Varying an antibody against 6-carboxy-5,6,7,8-tetrahydropterin synthase

The target was 6-carboxy-5,6,7,8-tetrahydropterin synthase, a bacterial enzyme. The site was a lysine-rich surface of helices and neighboring loops, and the binder was an antibody Fv. Every structure and outcome here came from computation, and nothing was measured.

Target sequence: MFIISVKIEFSAAHRIKGYKGNCSQFHGHNYKVEVNVKADEVNKIGMCVDFRKLSKISKNVISYLDHKNLNDVPLFKKNNPTAESIAKFIYEKIKQQLKGALSLYSVKVWETDKYAVTYSENKVNSEE

Starting binder: VH: QVHLEESGGGLVKPGGSLRLSCVASGFTFSSYGMSWIRQAPGKGLEWLSYISYDGSRISNADSMKGRFTISRDNARSSLYLQVHSLRVEDTAVYYCARDIEDPYLPLMDGEHWGQGTLVTVSS VL: QSALTQPPSASGTPGQRVTISCSGSSSKGGYLGIHWYQQLPGTAPKLLIYSDDFRPSGVPDRFSGSRSGTSASLAISGLRSEDEADYYCAALEILSNTLVFGTGTKVTVL

The two are predicted to dock like this:
Amino acid sequence: MFIISVKIEFSAAHRIKGYKGNCSQFHGHNYKVEVNVKADEVNKIGMCVDFRKLSKISKNVISYLDHKNLNDVPLFKKNNPTAESIAKFIYEKIKQQLKGALSLYSVKVWETDKYAVTYSENKVNSEE
Amino acid sequence: QVHLEESGGGLVKPGGSLRLSCVASGFTFSSYGMSWIRQAPGKGLEWLSYISYDGSRISNADSMKGRFTISRDNARSSLYLQVHSLRVEDTAVYYCARDIEDPYLPLMDGEHWGQGTLVTVSS
Amino acid sequence: QSALTQPPSASGTPGQRVTISCSGSSSKGGYLGIHWYQQLPGTAPKLLIYSDDFRPSGVPDRFSGSRSGTSASLAISGLRSEDEADYYCAALEILSNTLVFGTGTKVTVL
């Protein structure tokens, strides 16, 4: 089994409402996203996954969020645009694009260089 | 060999209805998304509608305006387009098309097309 | 309505290279790209290029695609008389699951 990964960055703004939040201020973030796909076999040329095609699908989904006010994205009008909900959104949209021969394994979103959230519908087996 | 055959076209008066059919052979029909595309005489191609392999996702062009309904019957390897409230501008050859076989890229416009069925709406 | 514009015609002599452009404000291809179709006289269209530059099995490598920004191109190298056809570009918009065709280009082999 192979886990194939692509990393993509996007920039977006959001407002987190709460006691300590400043409702009049937007916070800009540079998000890093890792898209992980599970593959069980290599193709005839020794490649498990076409990285260029995986990158195209992933970038297309992420472009829905790039340079946006996330509070205005339809899904996030009812949910705060947190790293958790962003990871879930990206995961679900990419899953819709991939055909059954490939399995989306997980989507990881870095909120900072040190802190990240991973979303998967399956248990993530590589967590230490 | 992939084969798609449309039928159900013909001459219809404005306001009328037709049901177009597309029968598939030479591949596993239930594994592929399908589209309807039309081409008015002497004109270009216009995508109309898409239905996913299991029928769970349907996409329509804005020009449909609720007058066209796509459906499929995987047990009969058949795709349908129900057409209502026909207008003279709906006169066209109607094609069905099967998605490309690519595990990564979702295409809705098809790699293989049928020969088309002519719908003529006369005023 | 569609905003993908192609030149109405293009021509060349056998063996030449012909290039067809596809442009529009929609840029609906995004990262999923532009597709190209060939329609020979009296026949159904055939997919030549998908997602900017990928070729389906059975399409000769003298057909190639490229994209830069909002403009895409189909190139036909080593033009042959059987390449005389109408050519259409198309763009996918994955989030809405819609497809838009270009205005079409008639290629004449002189």

H: and L: mark the binder's heavy and light chains, target residues have no prefix, and numbering is sequential along each chain. At the start, CDR-H3 reached K53, Q97 and K99, while the light chain lay along the helix from R52 to Y64.

The first design combined H:P106E and L:F54R. The proline had rested on Q97, and the phenylalanine on R52, K53 and K56. The modelled interaction got stronger, making this the running best. The pose shifted, with H:E106 forming a backbone hydrogen bond to Q97 and lying against K99. Unlike proline, glutamate has a backbone NH to donate, and its charge suits a lysine neighbor. That may have outweighed placing positive L:R54 near K53.

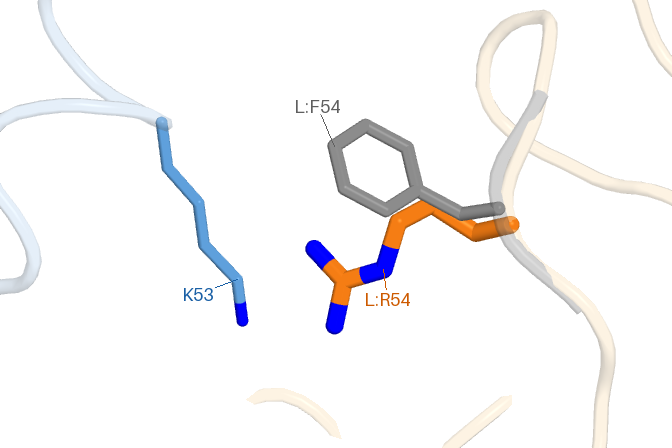
L:F54R beside K53, with the old binder overlaid on the new pose, the old side chain gray, the new one orange and the target blue. In every panel, a dashed line is a polar contact in that particular model; the text counts only contacts that most of the models share.

L:Y31W and L:R54V replaced residues that grazed N60 and sat near K53, respectively. The predicted gain was large, and both swaps entered the running best. The new side chains hardly touched the target, but CDR-L3 gained contacts with L75, F89 and Q96. Relief of charge repulsion probably helped, though the tryptophan's share could not be separated.

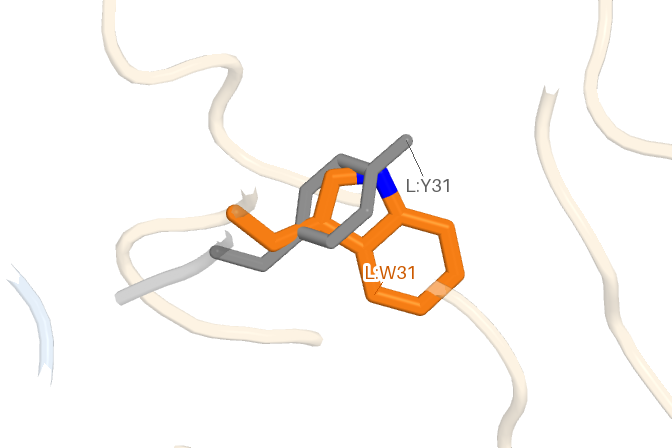
L:Y31W, with no target residue near enough to draw.

Next came L:L32W and L:I94Y. The leucine had touched N60, V61 and Q97, and the isoleucine V61, Y64, F89 and K93. The calculation strongly disfavored the pair. Both rings still made contact, but the L:D53 salt bridge to K56 and the L:L95 contact with L75 disappeared. The added bulk may have unseated these other contacts.

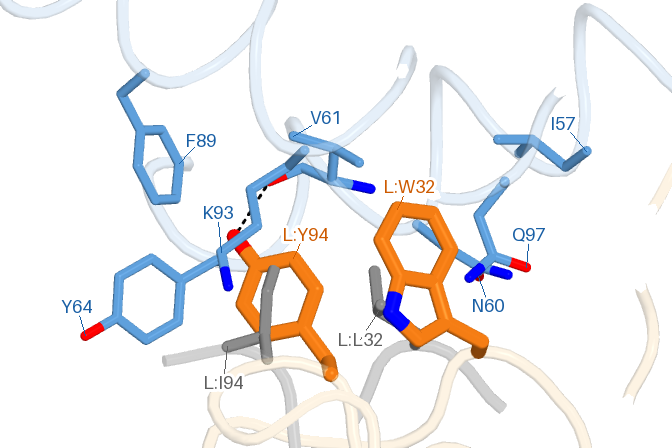
L:I94Y and L:L32W among I57, N60, V61, Y64, F89, K93 and Q97.

H:P103V changed a residue at the fringe of K99 and A101, while H:E106Q changed the glutamate against Q97 and K99. The modelled interaction weakened. Valine stayed peripheral, and glutamine kept the old contacts and added a hydrogen bond to the L98 backbone. Losing the negative charge near K99, or proline's rigidity, may have cost more than that bond returned.

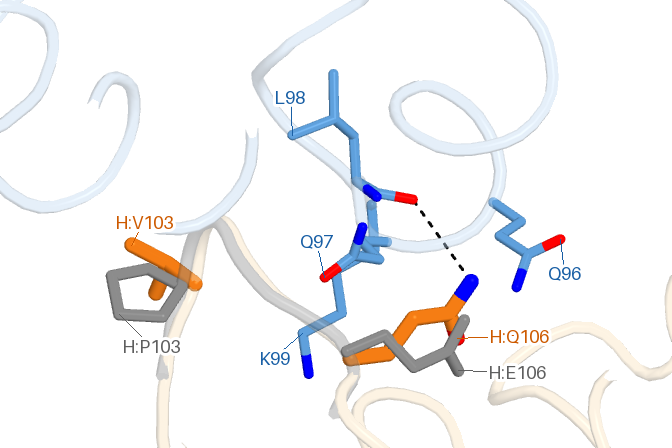
H:E106Q and H:P103V near Q96, Q97, L98 and K99.

L:G29D and L:S51L replaced a glycine that brushed Y64 and a serine with a backbone hydrogen bond to K56. Together they were predicted to be harmless but no improvement, and the running best stood. Aspartate stayed marginal. Leucine packed against K53, K56 and I57, but L:I94 lost V61, Y64 and F89, perhaps an even trade.

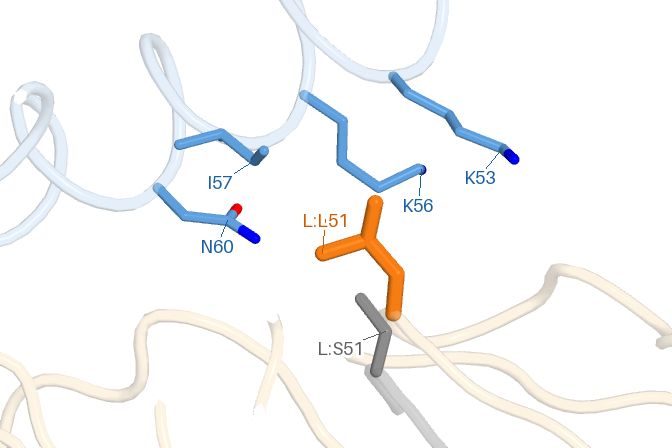
L:S51L beside K53, K56, I57 and N60.

Another design paired L:G29Q with L:V54F, at positions barely reaching Y64 and K56. It was predicted to be helpful and became the running best. Glutamine added little direct contact, whereas the restored phenylalanine covered R52, K53 and K56. Hydrogen bonds also appeared from L:Y50 to K53 and from L:D52 to N60. An uncharged ring plausibly suited the long hydrocarbon stems of those basic side chains.

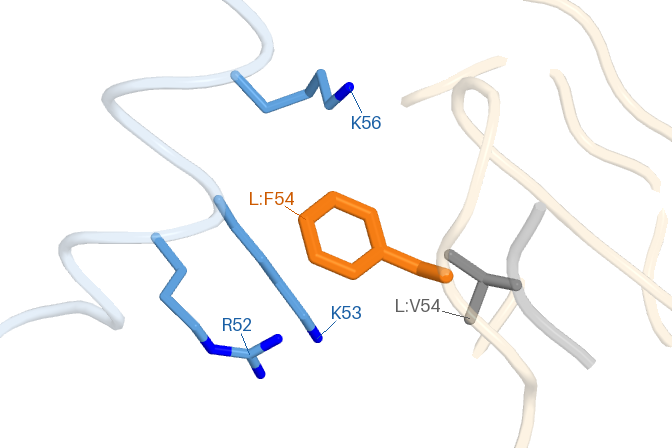
L:V54F against R52, K53 and K56.

H:Y53S shortened a tyrosine resting on K99, and L:W31L a tryptophan skimming N60. The result was a predicted loss. Serine made no lasting contact, leucine still skimmed N60, and light-chain packing on V61 and L75 fell away. The tryptophan may have supported that packing indirectly.

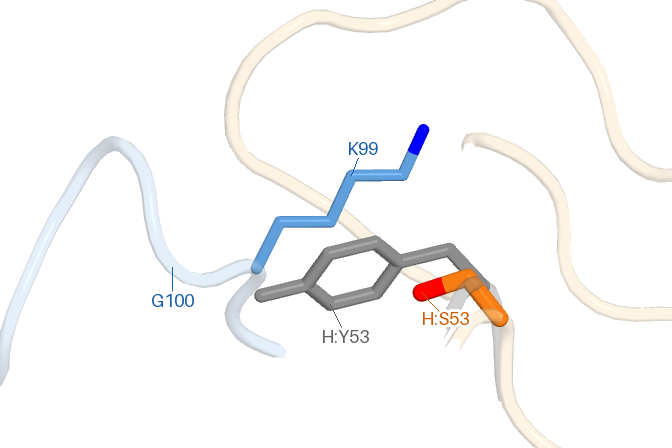
H:Y53S near K99 and G100.

H:Y53E revisited the tyrosine on K99, alongside L:N97T, whose asparagine had hydrogen-bonded to Q96. The modelled interaction was essentially unchanged, so neither was kept. Threonine preserved the bond, while glutamate only grazed K99. The tyrosine ring therefore seemed replaceable, at least by an acid.

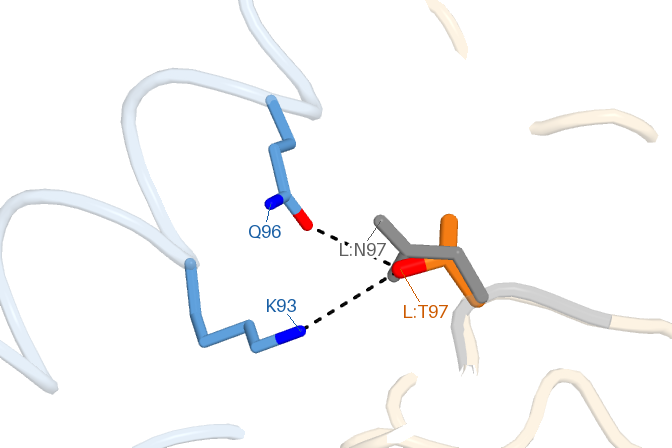
L:N97T beside K93 and Q96.

L:Y50Q and L:D53W altered a framework residue hydrogen-bonded to K53 and an aspartate salt-bridged to K56. The calculation disfavored them. Glutamine retained the hydrogen bond and tryptophan lay against R52 and K56, suggesting that extra packing was a poor substitute for the charge pair.

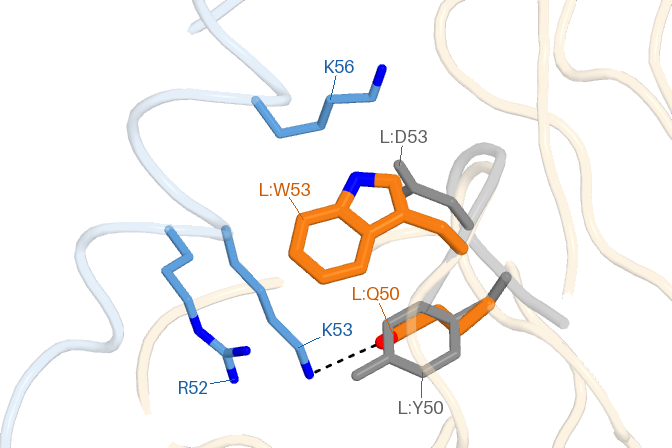
L:D53W and L:Y50Q beside R52, K53 and K56.

H:L105R and L:Y50F both changed partners of K53, one packing against it and the other hydrogen-bonding to it. This was predicted to be harmful. Arginine brought a like charge close to K53, and phenylalanine, lacking the hydroxyl, lost contact. The L:D53 salt bridge also vanished. Both swaps likely made the setting less comfortable for lysine.

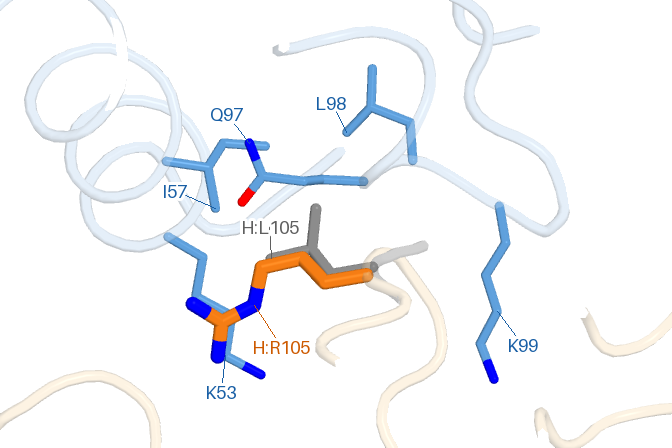
H:L105R among K53, I57, Q97, L98 and K99.

H:Y32W and H:L107A replaced residues in light contact, the tyrosine with K99 and the leucine with I57 and Q97. Modelled binding got weaker. Neither replacement held a contact, and other heavy-chain contacts with K99 and Q96 were lost. These marginal residues may have helped position their neighbors.

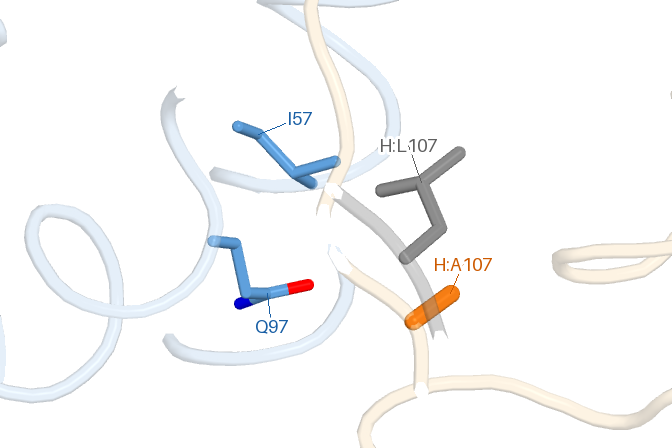
H:L107A near I57 and Q97.

H:E106V was tried with L:L32P. The glutamate had held Q97 and K99, while the leucine touched V61 and Q97 and hydrogen-bonded through its backbone to N60. A large predicted loss followed. No reliable pose emerged, so contacts could not explain it, although lost charge and a proline-constrained backbone were both plausible causes.

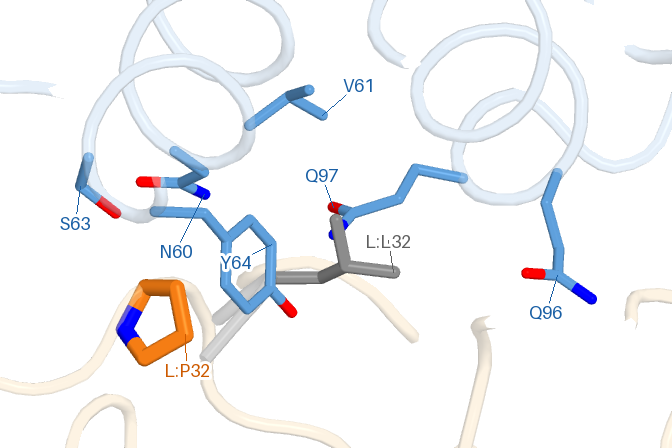
L:L32P with N60, V61, S63, Y64, Q96 and Q97.

H:R57H and L:Y50D changed an arginine that lay on Q96 and hydrogen-bonded to its backbone, and the tyrosine bonded to K53. The modelled interaction became much weaker. Histidine lost Q96, while aspartate formed a salt bridge with K53. The new bridge evidently did not ensure a gain, and the contacts left the size of the loss unexplained.

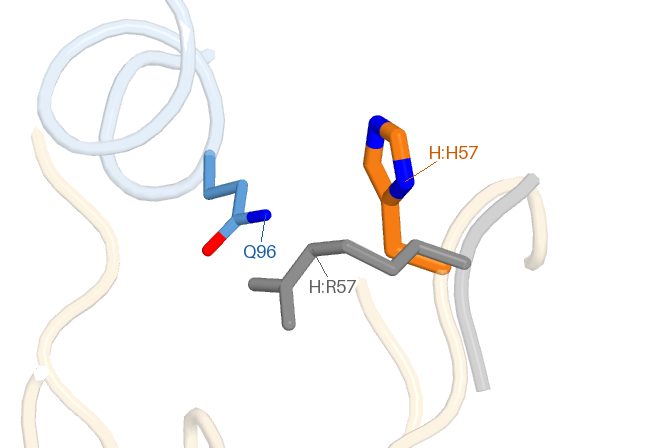
H:R57H near Q96.

H:E106F and L:F54W put larger aromatics in place of the glutamate at Q97 and K99 and the ring across R52, K53 and K56. They were predicted to be very harmful. H:F106 packed against Q97, L98 and K99 but offered no charge. L:W54 missed R52, and L:Y50 lost its bond to K53. Poorer charge matching and poorer fit may both have contributed.

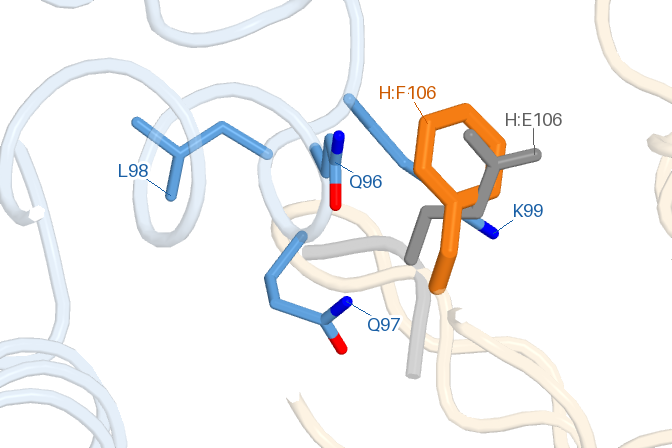
H:E106F beside Q96, Q97, L98 and K99.

H:Y32F and H:R57P replaced the tyrosine grazing K99 and the arginine on Q96. The calculation was about indifferent, and the running best stayed. Phenylalanine still grazed K99, while proline gave up Q96. That contact thus appeared dispensable, casting suspicion on L:Y50D in the earlier design with H:R57H.

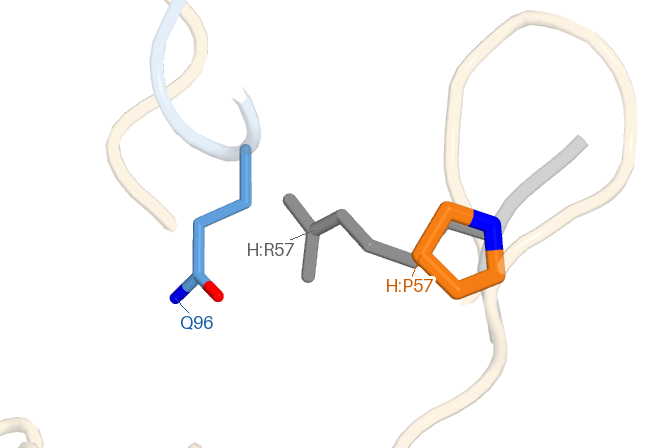
H:R57P near Q96.

H:L107V and L:F54L trimmed the leucine bordering I57 and Q97 and the ring spanning R52, K53 and K56. The design brought a predicted loss. Valine packed against Q97, but L:L54 missed R52, and heavy-chain contacts with K99 and C48 were lost. Reduced coverage of the helix or a disturbed CDR-H3 could have been responsible.

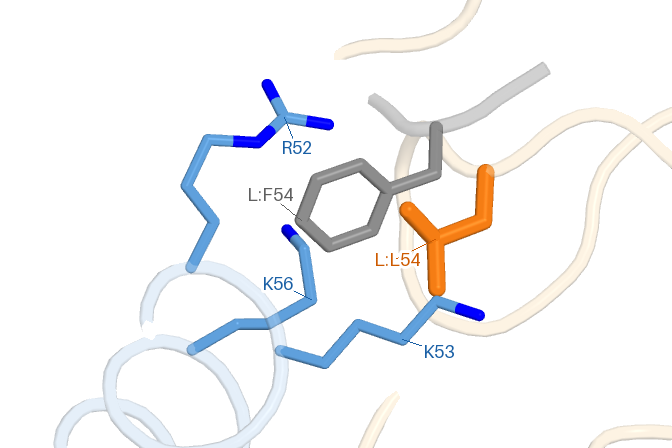
L:F54L beside R52, K53 and K56.

H:S31W and H:L105I changed a serine with a backbone hydrogen bond to K99 and the leucine against K53. The pair was disfavored by the calculation. Tryptophan kept the bond and isoleucine reached I57 as well as K53. However, L:Y50 lost K53 and L:I94 lost V61 and Y64, so local packing perhaps came at the light chain's expense.

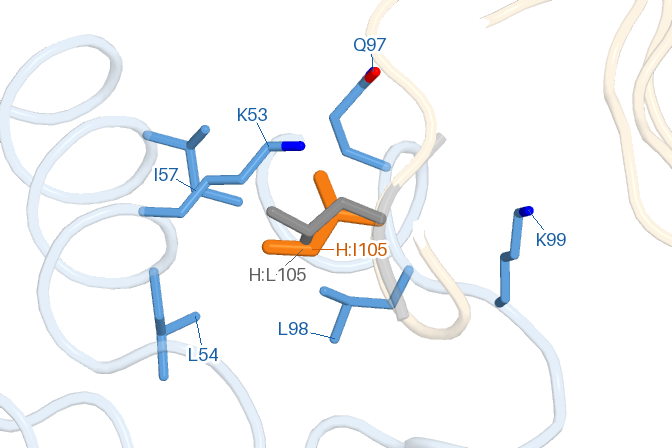
H:L105I among K53, L54, I57, Q97, L98 and K99.

The overall best design carried H:P106E, L:G29Q and L:Y31W, with L:F54 back in place. It showed a large predicted gain over the start and a confidently modelled interface.

Final binder: VH: QVHLEESGGGLVKPGGSLRLSCVASGFTFSSYGMSWIRQAPGKGLEWLSYISYDGSRISNADSMKGRFTISRDNARSSLYLQVHSLRVEDTAVYYCARDIEDPYLELMDGEHWGQGTLVTVSS VL: QSALTQPPSASGTPGQRVTISCSGSSSKQGWLGIHWYQQLPGTAPKLLIYSDDFRPSGVPDRFSGSRSGTSASLAISGLRSEDEADYYCAALEILSNTLVFGTGTKVTVL

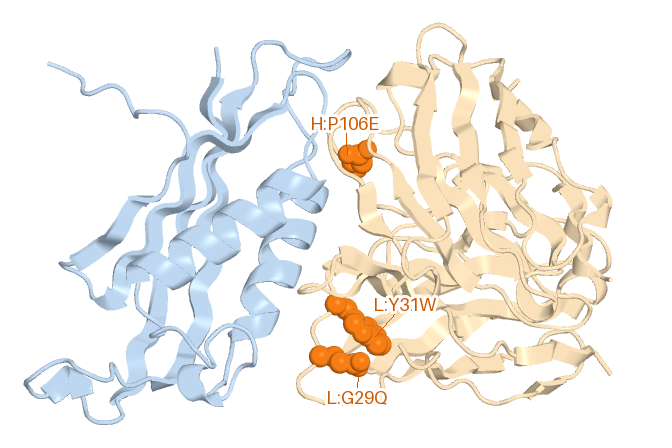
The final complex, with the target pale blue, the binder pale orange and side chains differing from the start as orange spheres.

For this target, the predictions favored acids facing the lysines: H:D102 at K53, L:D52 and L:D53 at K56, and H:E106 beside K99. They favored phenylalanine at L:54 over the basic helix, tyrosine at L:50 and leucine at H:105 beside K53. Medium-sized aliphatic residues at L:32, L:94 and L:95 suited the patch formed by V61, Y64, L75 and F89. H:Y104 anchored CDR-H3 against C48, V49 and L102, though it was never varied, and tryptophan at L:31 seemed worth keeping despite little direct contact.

The predictions argued against positive charge near K53, bulky rings at L:32 and L:94, uncharged replacements for H:E106, and shortening H:L107. Because swaps always came in pairs, each single-position preference remained an inference. New contacts were often accompanied by losses elsewhere, and the calculation tended to favor designs that kept the surrounding interface intact.